The target was a GST N-terminal domain-containing protein from Alphaproteobacteria, or possibly one domain of it: MTETPFAPVLFLKAGCPFCMKVRLFLLEAGQLDGVVLREFAPGTEEETEIRGLLGPVVETVTFPAAELTPGSFTTESDAIVAHFAARAGVEPAALPTYQSYLNGVFKNLGALYRENMDLKKRLPPA

The starting design was an 85-residue minibinder: NKFSEDEAERVIEKAIKYLVSKKGMTRAKSAEFFYKRGISPRIIMYAAVPQVLDRLDAFAIFKRAGIPESEIRANLDEIYGGDNN

Folding the sequences together gives this model.
Amino acid sequence: MTETPFAPVLFLKAGCPFCMKVRLFLLEAGQLDGVVLREFAPGTEEETEIRGLLGPVVETVTFPAAELTPGSFTTESDAIVAHFAARAGVEPAALPTYQSYLNGVFKNLGALYRENMDLKKRLPPA
Amino acid sequence: NKFSEDEAERVIEKAIKYLVSKKGMTRAKSAEFFYKRGISPRIIMYAAVPQVLDRLDAFAIFKRAGIPESEIRANLDEIYGGDNN
Repeated sequence: MTETPFAPVLFLKAGCPFCMKVRLFLLEAGQLDGVVLREFAPGTEEETEIRGLLGPVVETVTFPAAELTPGSFTTESDAIVAHFAARAGVEPAALPTYQSYLNGVFKNLGALYRENMDLKKRLPPA
Repeated sequence: NKFSEDEAERVIEKAIKYLVSKKGMTRAKSAEFFYKRGISPRIIMYAAVPQVLDRLDAFAIFKRAGIPESEIRANLDEIYGGDNN
């Protein structure tokens, strides 16, 4: 009789830049092989199942989400990164690929989304 | 001193990032913090965008913050105005 050690579970939404933030950190920190990934596409039965699972155990169902230790759930990407950084003995600021994503594509996406909102504000009200 | 709405959004945007990243607040609690201190829902929602890029997550976060659902829907329609996001 063998008991499987607990592995953290990540709940990831396809296309989510905060989910990619966590995935990329785990890859560069050498932690990705130690987690169970439950990834879903928006609008699928998998999304419904995952939201149903998380509803009773988190205050707000958002993604990424993680079960970091048995029964301990969080939905904040920075908290998830901090948990694994502590386990790995790694400073996220020292990881060049992770920082390149944060300061490059991730930052630029936020800036474009901000610009899109600013442009929409200049449109006449409906 | 009065700030323009855009200036207020940038100040609140940086404050939300600080509360979430440095003080360990959830996004919902950071939005609640400003809502309960009289910051308009519109400013809060626009300021939170760098932390919340998904309409469904945004709705859940702002509902948890205590903002009335009709105000949430009105602003999210403007912010995310597209379908399938």

All structures and changes in binding described here were computed predictions, not experimental observations.

The site had a hydrophobic patch, formed by target P17, F18, L109 and Y113, on which binder L53 rested. Binder Y46 and V49 lay along the target helix carrying M117, while binder D6, E9 and E13 formed salt bridges with that helix's R114 or K121. Further salt bridges reached target K13, E59 and E76. Each binder mutant was built on the incumbent, the best design so far, and compared with it.

The first mutant, P to D at position 50, ranked better and became the incumbent. Proline in helix 3 had grazed target F18 and R114, and aspartate made equally light contact with F18, G110 and Y113. Nearby, binder Q51 settled against target F106 and binder V49 gained a backbone hydrogen bond to target Y113, although binder R27 lost its salt bridge. Removing a rigid proline may have let the helix adjust.

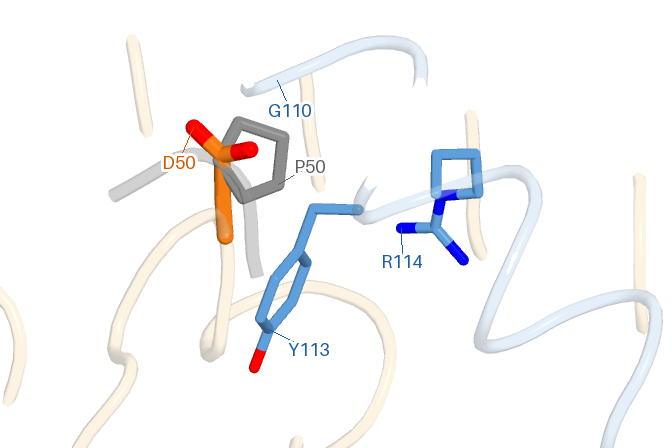
P to D at position 50 beside target G110, Y113 and R114, with the old side chain gray, the new one orange and target residues blue. Each close-up shows one of several predicted models, with close polar atoms joined by dashes; the discussion ignores those that don't recur across predictions.

Next came R to H at position 42, L to Q at 53, D to P at 57 and I to M at 79, which together came out far behind in the prediction. No reliable bound structure emerged. Binder L53 had covered target P17 and Y113, and binder D57 had paired with target K13 and R51. A polar glutamine and an uncharged proline would plausibly serve those roles poorly, but neither was tested alone.

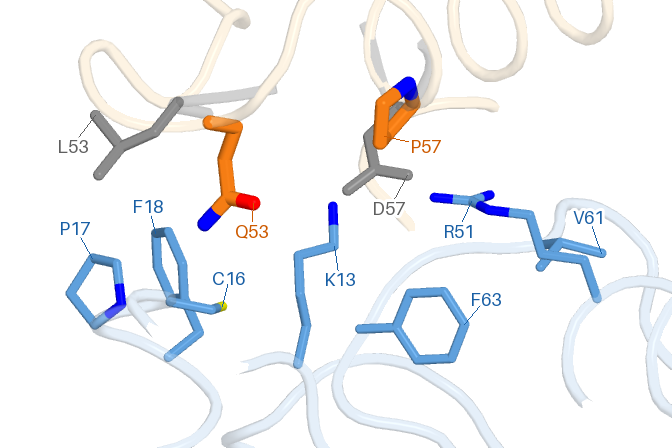
L to Q at position 53 and D to P at 57, overlaid on the incumbent's pose near target K13, P17, F18 and R51.

Combining E to K at position 13, M to R at 25, A to R at 47 and E to R at 78 made the design much less likely to bind, by the model. Its placement was uncertain. Binder E13, A47 and E78 had faced target R114, K120 or K121, so the added positive charge may have been repelled.

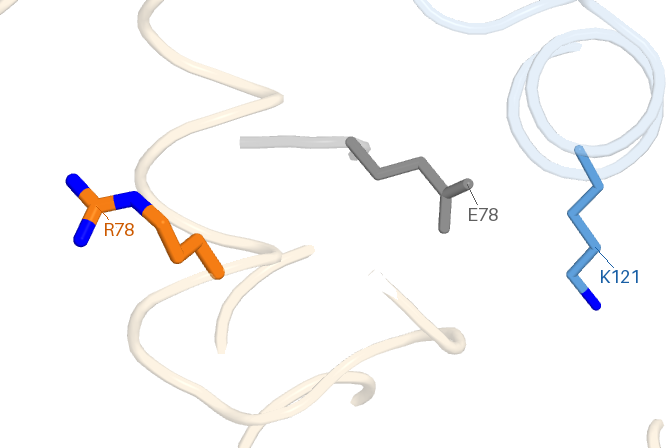
E to R at position 78, overlaid on the incumbent's pose beside target K121.

L to M at position 53 ranked far worse, with no dependable placement. This loop leucine had rested on target P17 and Y113. Methionine is also hydrophobic, though more flexible, and the contacts did not explain so large a drop.

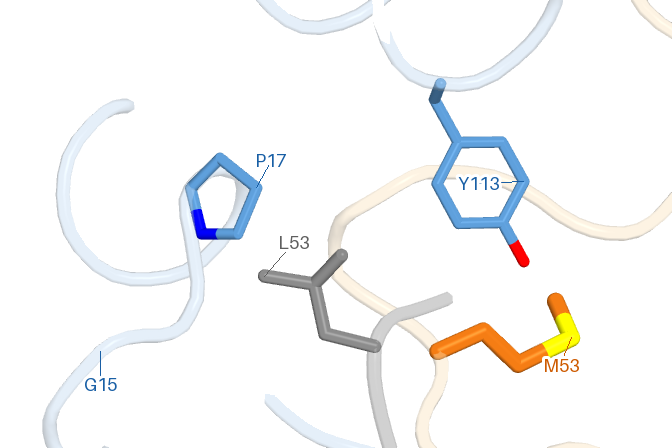
L to M at position 53, superimposed on the incumbent's pose near target G15, P17 and Y113.

A mutant with R to L at position 27, R to W at 42, D to W at 54 and L to W at 56 fell far behind in the prediction, and its position on the target was unresolved. Binder D54 had formed a salt bridge with target K13, and binder L56 had leaned on target R51. Lost charge pairing or crowding by the tryptophans could have contributed.

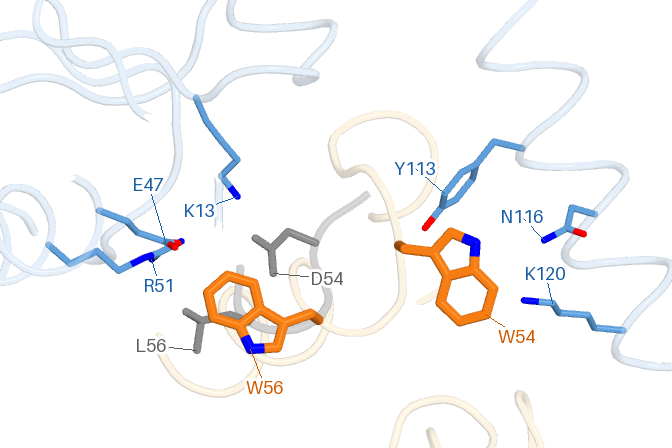
D to W at position 54 and L to W at 56, overlaid on the incumbent's pose near target K13, E47 and R51.

V to L at position 52 was predicted to be very harmful and gave no trustworthy complex. The valine's backbone, in helix 3, had hydrogen-bonded to target Y113. Leucine has the same backbone, so its longer side chain may have disturbed the local fit.

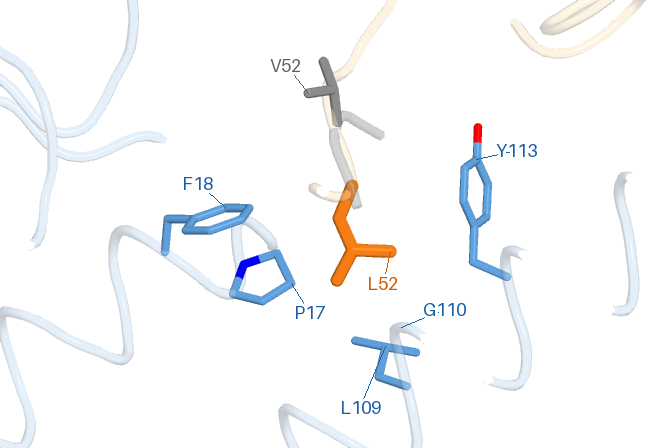
V to L at position 52 near target P17, F18, L109 and Y113.

Pairing I to T at position 43 with L to M at 53 came out ahead in the prediction, and both were kept. Methionine spread beyond target P17 and Y113 to F18, F106, L109 and G110, and added a backbone hydrogen bond to Y113. Neither residue at 43 touched the target steadily. Yet the same methionine had ranked far worse without threonine, which suggested that the change in helix 3 indirectly helped seat the loop. Threonine was not tested alone.

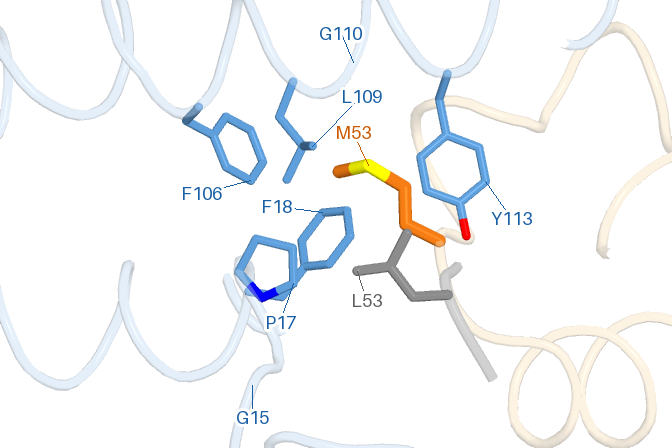
L to M at position 53 among target P17, F18, F106, L109, G110 and Y113.

With T to Y at position 26, the design was much less likely to bind, by the model, and could not be placed reliably. The small loop threonine had fitted against target E76, where an aromatic ring may have lacked room.

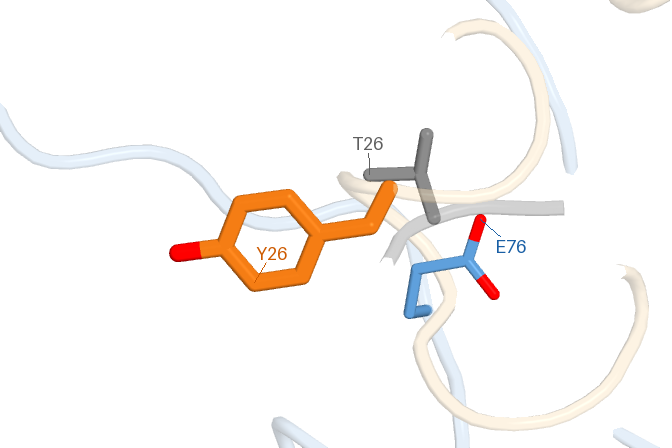
T to Y at position 26, superimposed on the incumbent's pose beside target E76.

Q to A at position 51 plus D to E at 57 ranked far worse, leaving the bound arrangement in doubt. Binder Q51 had only brushed target F18, whereas binder D57, in helix 4, lay against target T62 and hydrogen-bonded to the backbone of F63. Glutamate's extra length may have spoiled that geometry, though the two mutations were not separated.

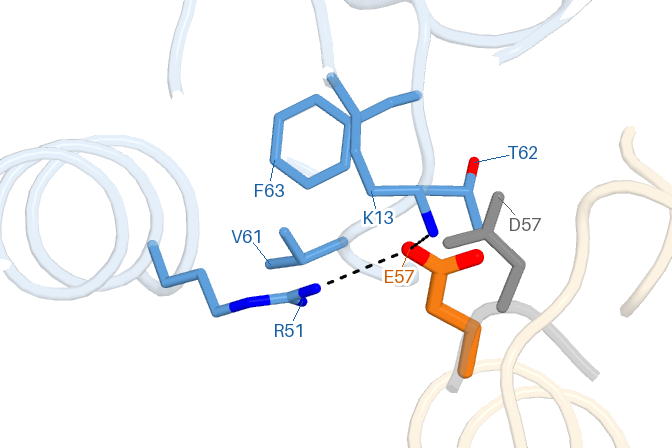
D to E at position 57 near target K13, R51, T62 and F63.

The prediction put V to W at position 49 far behind, with no convincing complex. Valine had nestled between helix 3 and target Y113, R114 and M117, a space probably too tight for tryptophan.

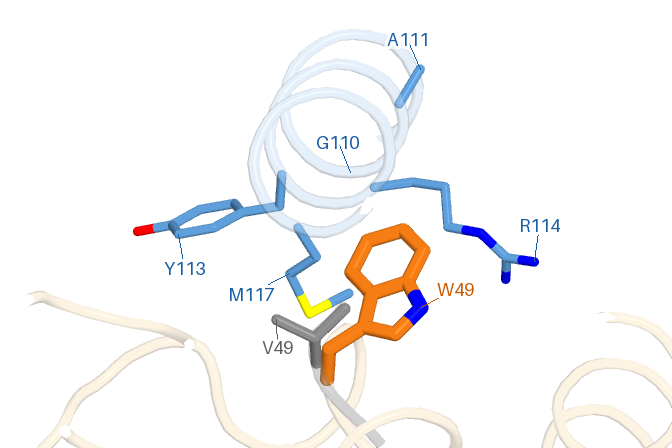
V to W at position 49 beside target Y113, R114 and M117.

Together, R to S at position 42, A to Q at 47, D to W at 50 and M to L at 53 were predicted to be very harmful. The binder's placement was unclear. In the incumbent, D50 touched target G110 and paired with target R114, while binder M53 covered the hydrophobic patch. Giving up either role could have been costly.

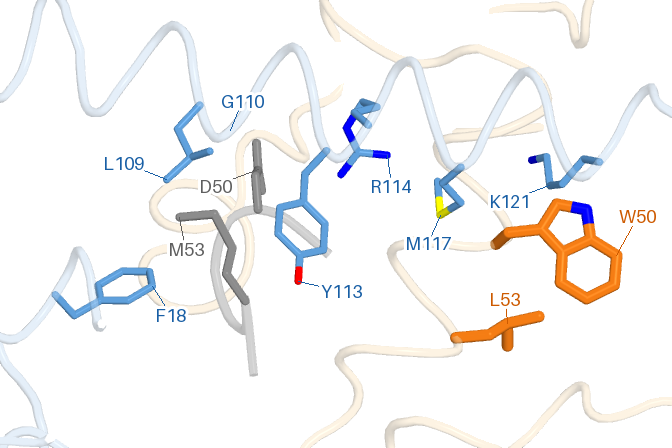
D to W at position 50 and M to L at 53, overlaid on the incumbent's pose near target F18, G110, Y113 and R114.

D to Q at position 6 ranked far worse. This helix 1 residue traded its salt bridge with target K121 for a hydrogen bond to target D118, and binder V49 lost contact with target Y113. A neutral amide apparently could not replace the charge pair.

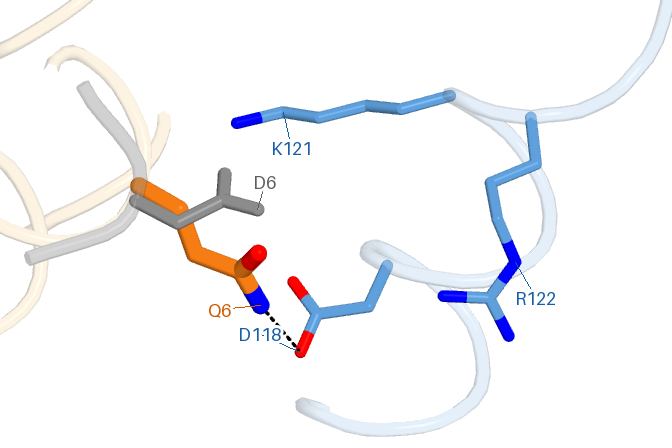
D to Q at position 6 near target D118, K121 and R122.

By the model, S to A at position 30 made binding more likely, and it joined the incumbent. Neither residue contacted the target steadily, so the interface offered no explanation. Alanine favors helices and may have stabilized helix 2.

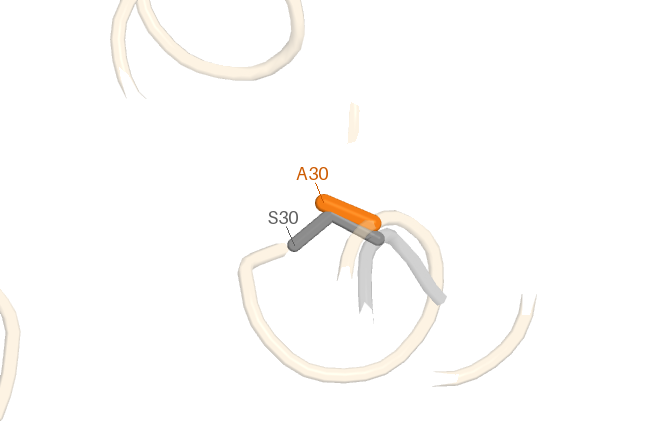
S to A at position 30, with no target residue close enough to draw.

G to P at position 82 came out far behind in the prediction. Neither version of this loop residue had a steady target contact, but binder R10 lost its packing against target R114 and its salt bridge with target D118. Proline restricts the backbone, so the effect may have travelled through the fold.

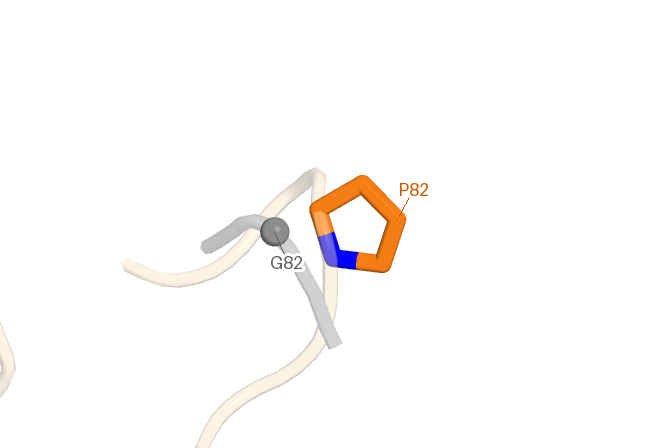
G to P at position 82, with no target residue nearby.

M to F at position 53 was predicted to be very harmful. Phenylalanine still touched target P17, F18, G110 and Y113 but no longer reached F106 or L109. The rigid ring perhaps followed the patch less closely than methionine, and new salt bridges from binder D57 to target K13 and R51 did not make up the difference.

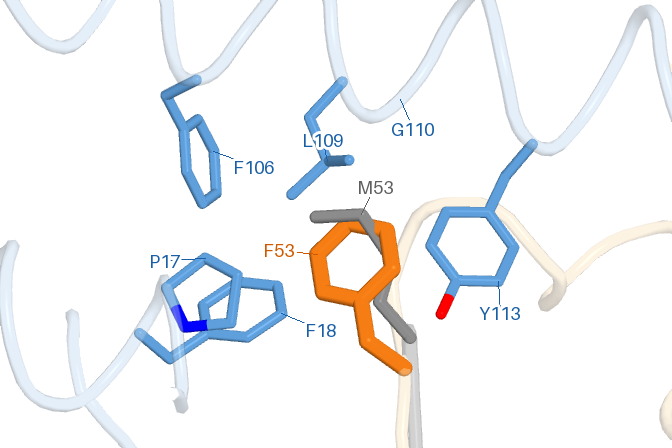
M to F at position 53 among target P17, F18, F106, L109, G110 and Y113.

The mutant with R to K at position 10 and V to I at 49 ranked far worse and lacked a reliable placement. Binder R10 had paired with target D118, and binder V49 had sat against target Y113, R114 and M117. Both mutations conserved chemical character, so a shorter reach at 10 or extra bulk at 49 may have mattered.

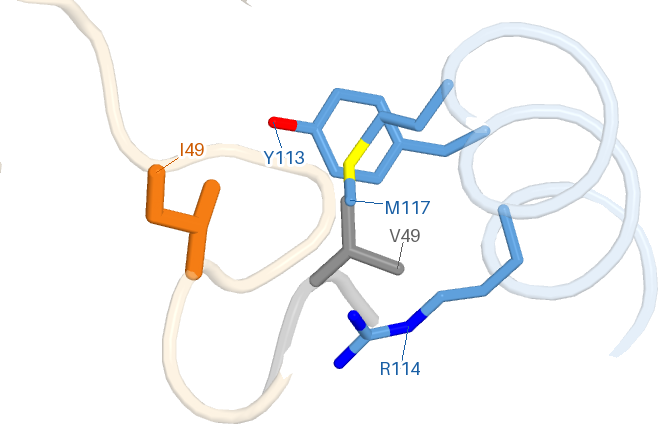
V to I at position 49 beside target Y113, R114 and M117.

Combining V to I at position 11, A to G at 15, K to V at 22 and R to H at 27 ranked better, and all four were kept. Histidine in helix 2 preserved arginine's packing and backbone hydrogen bond with target E76, replacing the salt bridge with a side-chain hydrogen bond. The three helix 1 positions had no steady target contact, and binder R10, E13 and V49 each lost some packing. The contacts did not explain the gain, and no single mutation could be credited.

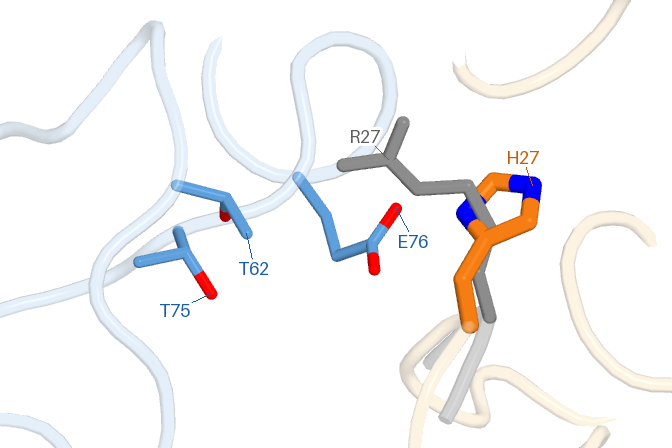
R to H at position 27 near target T62, T75 and E76.

That mutant was the best overall and ranked far better than the start, with a confidently predicted interface. It carried I11, G15, V22, H27, A30, T43, D50 and M53.

Its sequence was: NKFSEDEAERIIEKGIKYLVSVKGMTHAKAAEFFYKRGISPRTIMYAAVDQVMDRLDAFAIFKRAGIPESEIRANLDEIYGGDNN

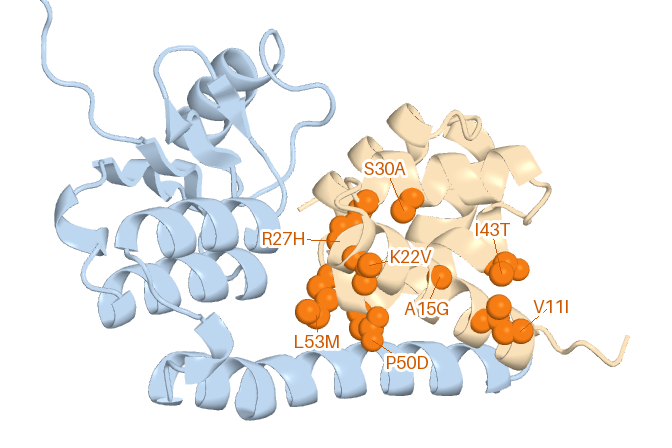
The final complex, with the target pale blue, the binder pale orange and side chains that differ from the start as orange spheres.

The predictions favored a flexible hydrophobic side chain at binder position 53, specifically methionine accompanied by T43, spread over target P17, F18, F106, L109, G110 and Y113. Beside it, aromatic Y46 and compact V49 on the binder covered target M117. Acidic binder residues met the target's positive charges: D6 and E9 with K121, E13 and D50 with R114, and D54 with K13. Binder D57 and I61 lay against target T62, binder R64 paired with target E59, and the binder's small T26 and hydrogen-bonding H27 met target E76.

The predictions disfavored extra bulk at binder positions 26, 49 and 52, phenylalanine at 53, a neutral amide at 6 and proline at 82. Adding positive charge opposite target R114, K120 and K121 also looked unfavorable, though that evidence came only from combined mutations.